Biochemist: The target is a nucleotide pyrophosphohydrolase from Opitutaceae: MPTDPASPLAPLTQRAREIRAAFDAHNTAAGRPTWTPLQLAQGFSADVGALNKLLMMRAGLREAPPDLDARLAHELADCLWSILVLADAHGIDLEKSFHNTMDSLEAKLRP

The starting antibody Fv, numbered sequentially along each chain, is: VH: QVQLVQSGAEVKKPGASVKVSCKASGYTISRYFINWVRQAPGQGLEWMGLIYASMGVTNYAQKLQGRVTMTTDTSTSTAYMELRSLRSDDTAVYYCARFTFYGPREYWGQGTLVTVSS VL: DIQMTQSPSSLSASVGDRVTITCKASQNIIDGLGWYQQKPGKAPKRLIYSASLLQSGVPSRFSGSGSGTEFTLTISNLQPEDFATYYCQQLYKAPLTFGQGTKLEIK

Modelled complex:
């Protein structure tokens, strides 16, 4: 399906949907259960935990591996993937919701 | 708008095969799950199997294993279900559906009546 | 295979009534359940996915609840168009089995 080039989240969301479907296909082929939206939310919580550990390593609170920058970029992308697929599973227009939220915050911050 | 258009009704004899087609308007059929579901006259819905073609994934109901084959043709955006060694209890309306396991988008074909009689 | 058992198999109700249909799974499916409506001669239509989330365009008088092994579809303020057959389906683990159906008839 073509994506709207004026909607910056649309192509990312489409790719996230395809990867989500590929995970379900992989689990189905292996005879394992699919991941329900509740389990996806639990997986996002784990991704946030992994991100926090990487940030502790960057801050010098844990020993850092030589590929820390690559791991941090990967984990941020995993967090974004989780947000995109959770929004999609719940029928949320994330781009619209993001802008509405930013507009609300901007209004609160004006003198 | 996604639409799924199925092939027309068929009358078959016991022992024959039937191949039902399901044409999608979306053009990238291999990156979507396609379910096949049948319904015998006056009976409930029976899941037959699914296909996710881009990863070569099929999963068939155990009672149909060995008799059913699900394929796609990406150049025509068409899914196929072939049922072999037909019996009279295979008489049913056969549906294709494009679905996600957990999401707000699901689309059904109009159904294809397959009648198996001598 | 996960077996899905609906109750009742049929019920009669009047326009304006509130009805409840129950679906039980033979094993824990978390929230991996869908509810479908089917009218005679038509393809099924999914109303609810993930046990409680409404498909686009489905009226809010339809609601789903439950998790694990027991699930409920509730239809409030029944309308003439709601008289149909209802099915649950588990979407947790293939084979993606349906319940046997519940026929909702006008009294």
């Amino acid at each position: 399906m073509p994506t709207d080039p004026a909607s910056p989240l649309a192509p990312l969301t489409q790719r996230a949907r395809e990867i989500r479907a590929a995970f379900d296909a992989h689990n189905t082929a292996a005879g394992r259960p699919t991941w329900t939206p509740l389990q996806l939310a639990q997986g996002f919580s784990a991704d946030v935990g992994a991100l926090n550990k990487l940030l502790m390593m960057r801050a010098g609170l844990r020993e850092a591996p030589p590929d820390l920058d690559a791991r941090l970029a990967h984990e941020l992308a995993d967090c974004l993937w989780s947000i995109l697929v959770l929004a999609d599973a719940h029928g949320i227009d994330l781009e619209k919701s993001f802008h509405n939220t930013m507009d609300s915050l901007e209004a609160k911050l004006r003198p | 708008q996604v639409q799924l258009v199925q092939s027309g009704a068929e009358v078959k004899k016991p022992g024959a095969s039937v191949k039902v087609s399901c044409k999608a308007s979306g053009y990238t059929i291999s990156r979507y799950f396609i379910n096949w579901v049948r319904q015998a006259p006056g009976q409930g819905l029976e899941w037959m199997g699914l296909i996710y073609a881009s990863m070569g994934v099929t999963n068939y109901a155990q009672k149909l294993q060995g008799r059913v084959t699900m394929t796609t043709d990406t150049s025509t955006s068409t899914a196929y279900m072939e049922l072999r060694s037909l019996r009279s209890d295979d008489t049913a309306v056969y549906y294709c559906a494009r679905f996600t396991f957990y999401g707000p988008r699901e689309y059904w074909g109009q159904g294809t009546l397959v009648t198996v009689s001598s | 295979d996960i077996q899905m058992t609906q109750s009742p198999s049929s019920l009669s109700a009047s326009v304006g009534d509130r009805v409840t249909i129950t679906c039980k799974a033979s094993q824990n499916i978390i929230d991996g359940l869908g509810w479908y409506q089917q009218k005679p001669g038509k393809a099924p239509k999914r109303l609810i996915y993930s046990a409680s989330l409404l498909q686009s365009g489905v009226p809010s008088r339809f609601s789903g609840s439950g998790s694990g092994t027991e699930f409920t579809l509730t239809i409030s303020n029944l309308q003439p168009e709601d008289f149909a057959t209802y099915y649950c389906q588990q979407l947790y683990k293939a084979p993606l089995t349906f319940g046997q159906g519940t026929k909702l008839e006008i009294k």

Structural biologist: Every structure and binding outcome here is a computed prediction, not a measurement.

Biochemist: The first step is heavy Y32M with light S50L. Tyr32 grazes target Gln14, and Ser50 rests on target Pro37. How would you characterise the outcome?

Structural biologist: Predicted binding is essentially unchanged, so the starting design remains our reference. Leu50 still meets Pro37 and Met32 finds no steady partner, suggesting that neither adds much useful surface.

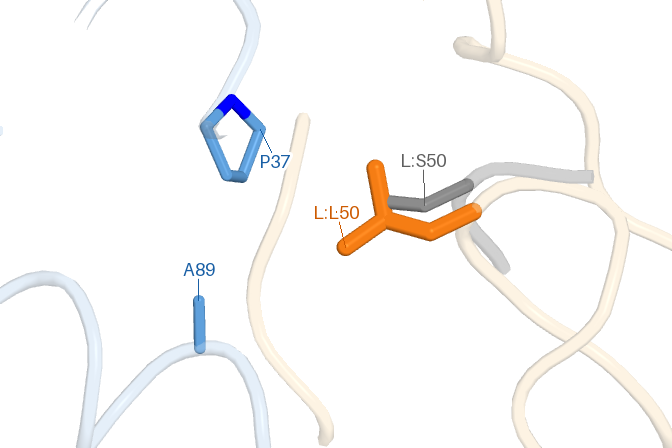
Light S50L beside target Pro37 and Ala89, with the old side chain gray, the new orange and target residues blue. In every panel, a dashed line is a polar contact in that particular model; the description keeps to bonds found in a majority of the models.

Biochemist: Next is heavy F101Y/R105F with light K93T. On the target, Phe101 touches Asp24 and Thr34, Arg105 pairs with Asp88 near Arg17, and Lys93 touches Pro33. Will the modelled binder engage more strongly?

Structural biologist: No, far less strongly in the prediction. No reliable pose emerges, so contacts cannot tell us which replacement is responsible.

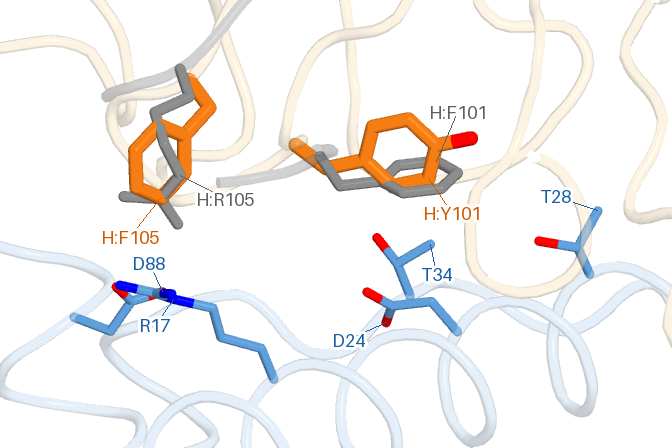
Heavy F101Y/R105F overlaid on the reference pose, with target Arg17, Asp24, Thr34 and Asp88.

Biochemist: In heavy R31V/L50D, Arg31 starts with a salt bridge to target Glu18, and Leu50 brushes target Thr28. Would this variant outcompete the reference?

Structural biologist: No, it is predicted to lose badly, and its placement is uncertain. Removing the salt bridge or putting a charge at the interface edge could each be costly.

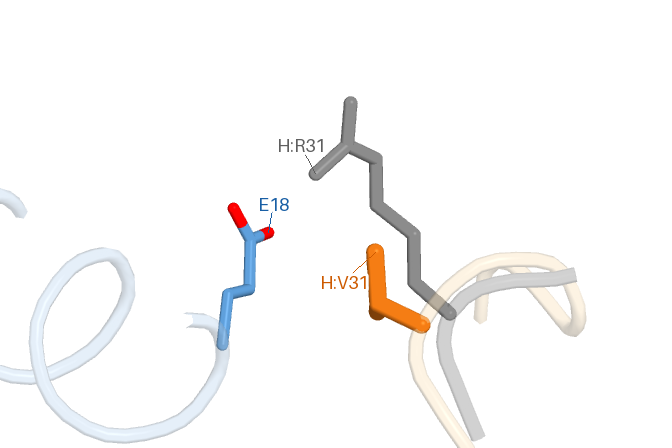
Heavy R31V overlaid on the reference pose, beside target Glu18.

Biochemist: Take heavy Y52G with light L53F. Tyr52 covers target Ala21 and Ala25, while Leu53 meets target His90. Is computed affinity enhanced?

Structural biologist: No, diminished. Phe53 keeps His90, but Gly52 has no steady contact, and heavy Phe33 and Met55 lose some packing. Those small alanines probably need a large side chain over them.

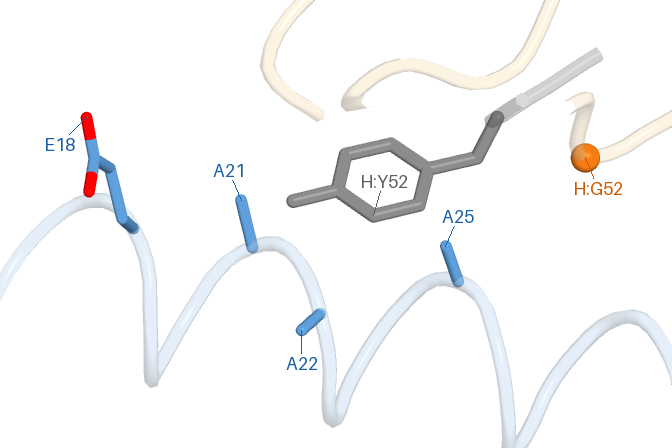
Heavy Y52G beside target Ala21, Ala22 and Ala25.

Biochemist: Evaluate heavy Y102F/P104G with light D31T. Tyr102 hydrogen-bonds to target Thr34 and lies along Trp35 to Pro37. Pro104 grazes target Asp88 and Ala89; Asp31 bonds to target Thr36 and touches Leu38.

Structural biologist: It probably underperforms the reference in the model. Phe102 shifts to target Arg20, Leu40 and Ala89, Gly104 loses touch, and Thr31 only skims Pro37. Lost hydrogen bonds and a more flexible loop may both contribute.

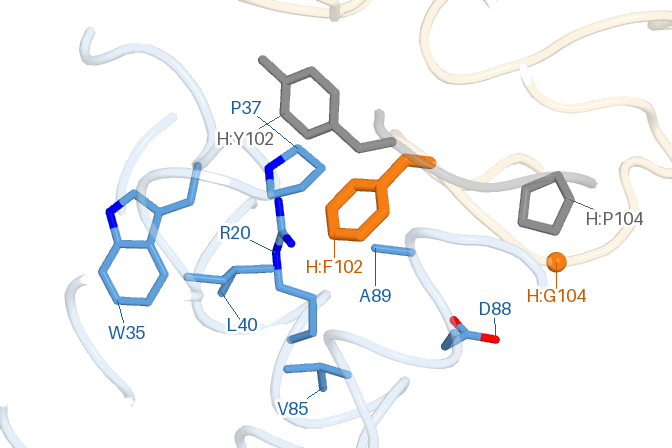
Heavy Y102F/P104G among target Arg20, Trp35, Pro37, Leu40, Asp88 and Ala89.

Biochemist: Now heavy T100Q with light Y92H. Thr100 has no steady partner; Tyr92 touches target Pro33 and Thr36 and bonds through its backbone to Thr34. Is affinity expected to increase?

Structural biologist: Yes, an increase is expected, and this becomes the reference. Gln100 hydrogen-bonds to target Asp88, while His92 keeps Pro33 and the backbone bonding. Glutamine's longer reach plausibly helps, though the two effects are inseparable here.

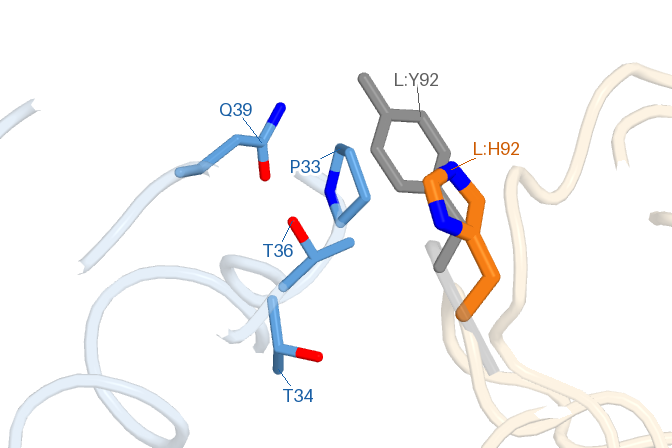
Light Y92H beside target Pro33, Thr34 and Thr36.

Biochemist: What is the outcome of heavy F33Y/Y102H? Phe33 now sits on target Asp24 and Ala25, and Tyr102 on target Trp35 to Pro37.

Structural biologist: Predicted binding is impaired. Tyr33 hydrogen-bonds to Asp24 and His102 to target Thr34, but heavy Arg31 loses its salt bridge with target Glu18. The new bonds may not repay the cost of burying polar groups.

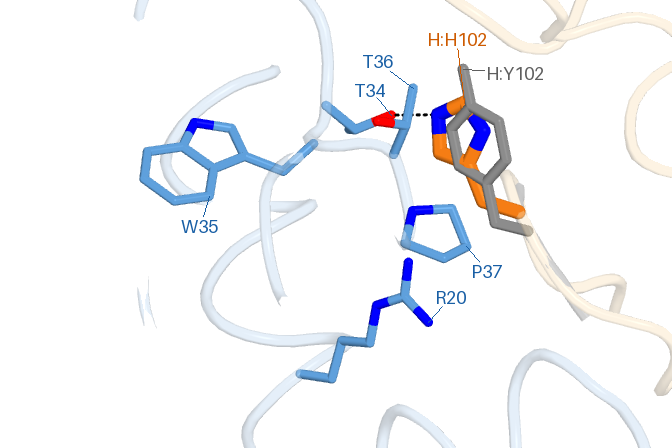
Heavy Y102H beside target Thr34, Trp35, Thr36 and Pro37.

Biochemist: Consider heavy F101N with light Y49E. Phe101 packs against target Asp24 and Thr34; Tyr49 skims target Ala89 to Gly91. Does the model show stronger engagement?

Structural biologist: No, much weaker. Asn101 bonds to target Arg20 and Thr34, but Glu49 finds no partner and heavy Gln100 loses target Asp88. Polar contacts seem a poor substitute for aromatic packing.

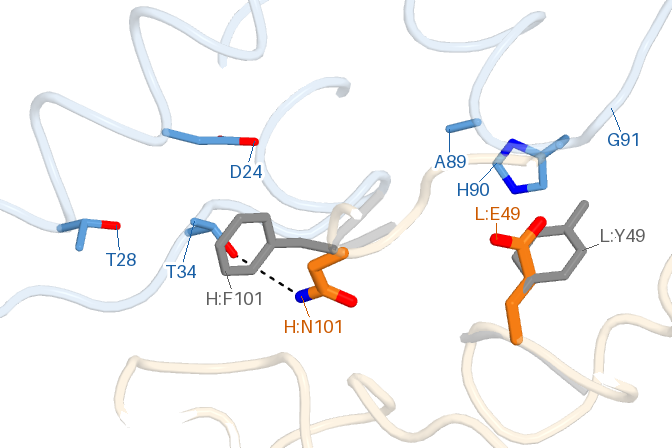
Heavy F101N and light Y49E with target Asp24, Thr34, Ala89, His90 and Gly91.

Biochemist: For heavy Y32W/F101D/G103E, Tyr32 currently touches target Arg17 and Glu18, Phe101 is as before, and Gly103 grazes target Ala89. Would it outcompete the reference?

Structural biologist: No, it should lose heavily, by the prediction. Trp32 keeps only Arg17, and Asp101 bonds to target Arg20 and Thr34. Glu103 lands near target Asp88, which heavy Gln100 releases. Repulsion there could compound the loss of the phenyl ring.

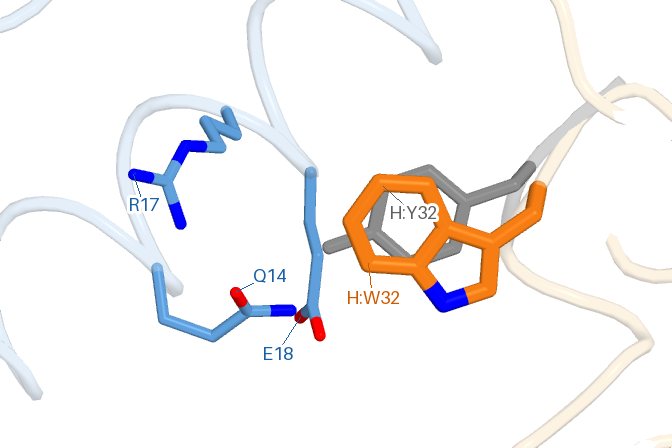
Heavy Y32W beside target Gln14, Arg17 and Glu18.

Biochemist: Then comes heavy Y32L/I34T/R105D. Tyr32 is as before, Ile34 has no steady contact, and Arg105 pairs with target Asp88 while lying against target Arg17. Is predicted affinity enhanced?

Structural biologist: Yes, enhanced, giving a new reference. Asp105 forms a salt bridge with Arg17, Leu32 touches target Glu18, and Thr34 stays out of contact. Turning repulsion into attraction may outweigh losing the Asp88 pairing, although no replacement is tested alone.

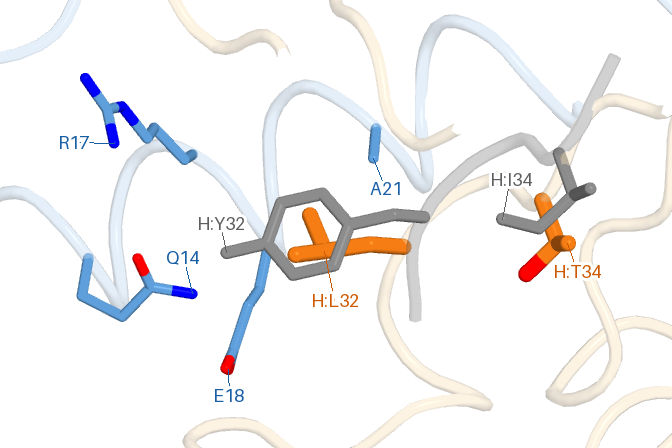
Heavy Y32L/I34T with target Gln14, Arg17, Glu18 and Ala21.

Biochemist: How does heavy Y102E/P104A with light A94D compare? Tyr102 lines target Trp35 to Pro37, Pro104 rests on target Asp88, and Ala94 brushes target Thr28.

Structural biologist: It is predicted to fall far short of the reference, with no trustworthy pose. Losing the ring, loosening the loop and adding acids are all possible causes.

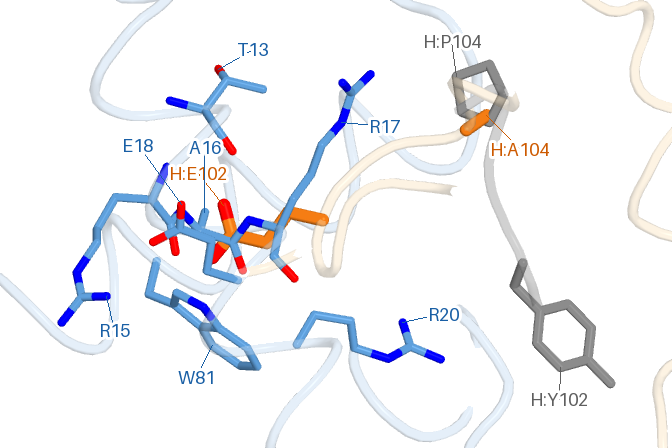
Heavy Y102E/P104A overlaid on the reference pose, with target Arg17, Glu18, Arg20 and Trp81.

Biochemist: Next, heavy M55V/Y102H with light I30S. Met55 spans target Ala22, Ala25 and His26, Tyr102 is as before, and Ile30 meets target Thr36. Should we expect higher affinity?

Structural biologist: No, a large decrease is expected. His102 keeps the tyrosine's partners and bonds to target Thr34, but Val55 and Ser30 make only glancing contact. Shorter side chains probably leave hydrophobic surface uncovered.

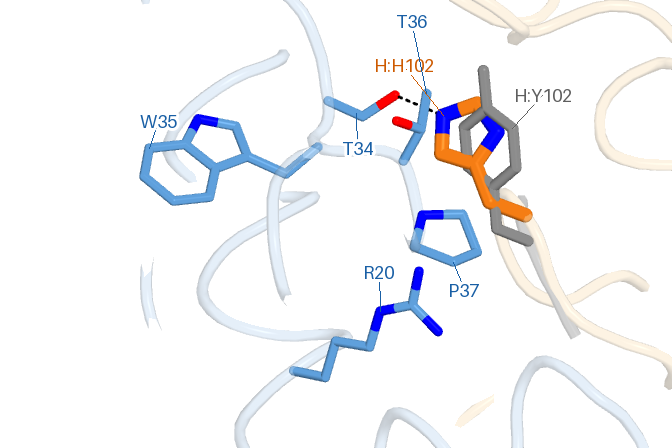
Heavy Y102H against target Thr34, Trp35, Thr36 and Pro37.

Biochemist: Characterise heavy F33V/F101D with light K93L. Phe33 covers target Ala21, Asp24 and Ala25, and Phe101 target Asp24 and Thr34. Lys93 touches target Pro33 and bonds to Gly31's backbone.

Structural biologist: Modelled binding is severely impaired. Leu93 packs against target Arg32 and Pro33, but Val33 loses contact, and Asp101, though bonded to Thr34, sits near Asp24. Stripping both rings and bringing acids together probably explains it.

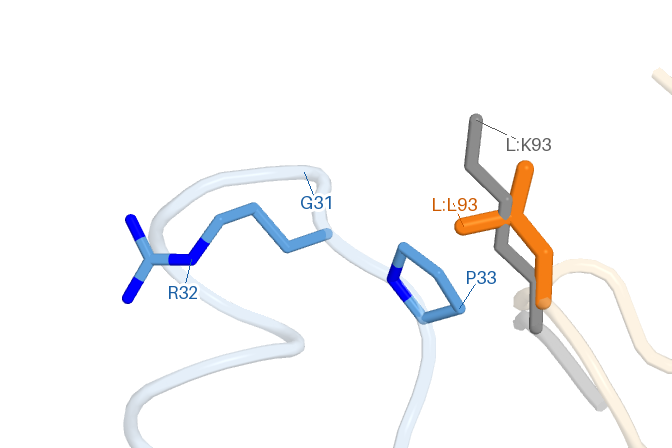
Light K93L beside target Gly31, Arg32 and Pro33.

Biochemist: What about heavy F33L with light L91Y? Phe33 has those same partners, and Leu91 grazes target Thr34. Is stronger engagement predicted?

Structural biologist: No, weaker. Tyr91 bonds through its backbone to Thr34, while Leu33 keeps target Asp24 and Ala25 but loses Ala21. Leucine may cover this helix less well than a flat ring.

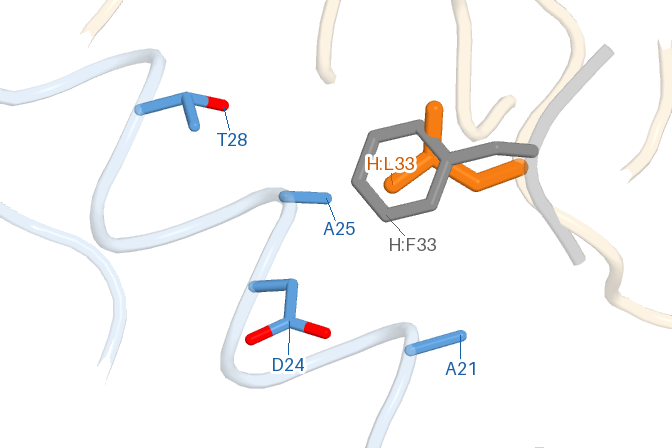
Heavy F33L beside target Ala21, Asp24, Ala25 and Thr28.

Biochemist: In heavy V57S/R98L, Val57 starts against target Ala25, Thr28 and Ala29, and Arg98 near target Arg17. Would it outcompete the reference?

Structural biologist: No, it is predicted to lose by a wide margin. Ser57 only skims Ala25, Leu98 has no steady contact, and heavy Arg31 and Leu32 lose packing with target Glu18. Any relief of repulsion seems outweighed by lost packing, or Arg98 may support its loop.

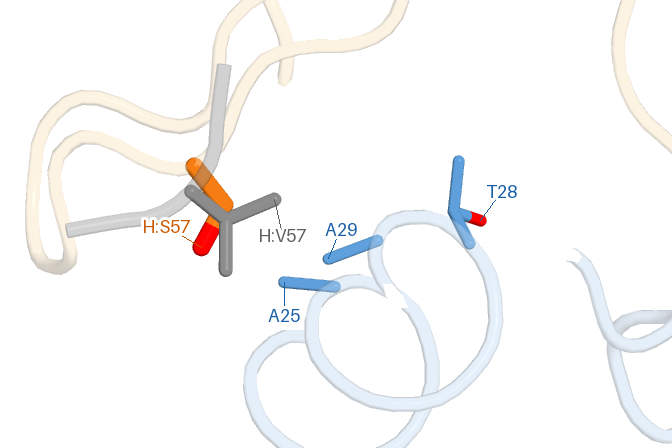
Heavy V57S beside target Ala25, Thr28 and Ala29.

Biochemist: Which design is best overall?

Structural biologist: The one carrying heavy Y32L/I34T/T100Q/R105D and light Y92H. Its predicted binding is far better than the starting design's, with moderate confidence in the interface: VH: QVQLVQSGAEVKKPGASVKVSCKASGYTISRLFTNWVRQAPGQGLEWMGLIYASMGVTNYAQKLQGRVTMTTDTSTSTAYMELRSLRSDDTAVYYCARFQFYGPDEYWGQGTLVTVSS VL: DIQMTQSPSSLSASVGDRVTITCKASQNIIDGLGWYQQKPGKAPKRLIYSASLLQSGVPSRFSGSGSGTEFTLTISNLQPEDFATYYCQQLHKAPLTFGQGTKLEIK

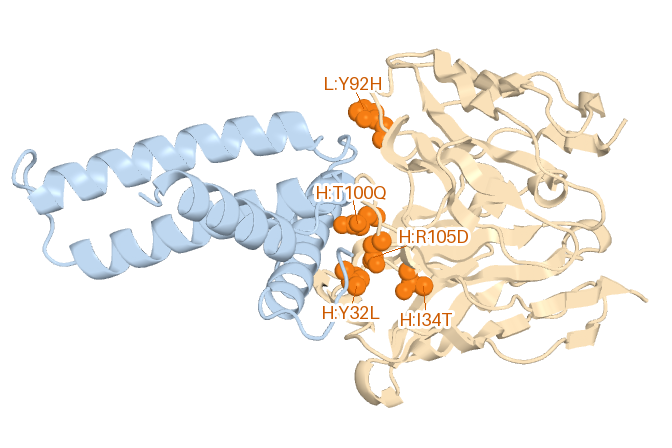
The final complex, with the target pale blue, the binder pale orange and side chains differing from the start as orange spheres.

Biochemist: So what does this target want?

Structural biologist: The predictions favor hydrophobic cover over the target helix from Ala21 to Ala29, supplied by heavy Phe33, Tyr52, Met55 and Val57. Around the target loop at Pro33 to Pro37, they favor aromatic heavy Phe101 and Tyr102, with backbone bonding from light His92. Polar partners should be complementary: heavy Arg31 for target Glu18, heavy Asp105 for target Arg17, and heavy Gln100 for target Asp88.

They argue against shrinking those hydrophobic residues, trading rings for extra hydrogen bonds, or placing acids beside target Asp24 or Asp88. Since every step combines replacements, each position's role remains an inference.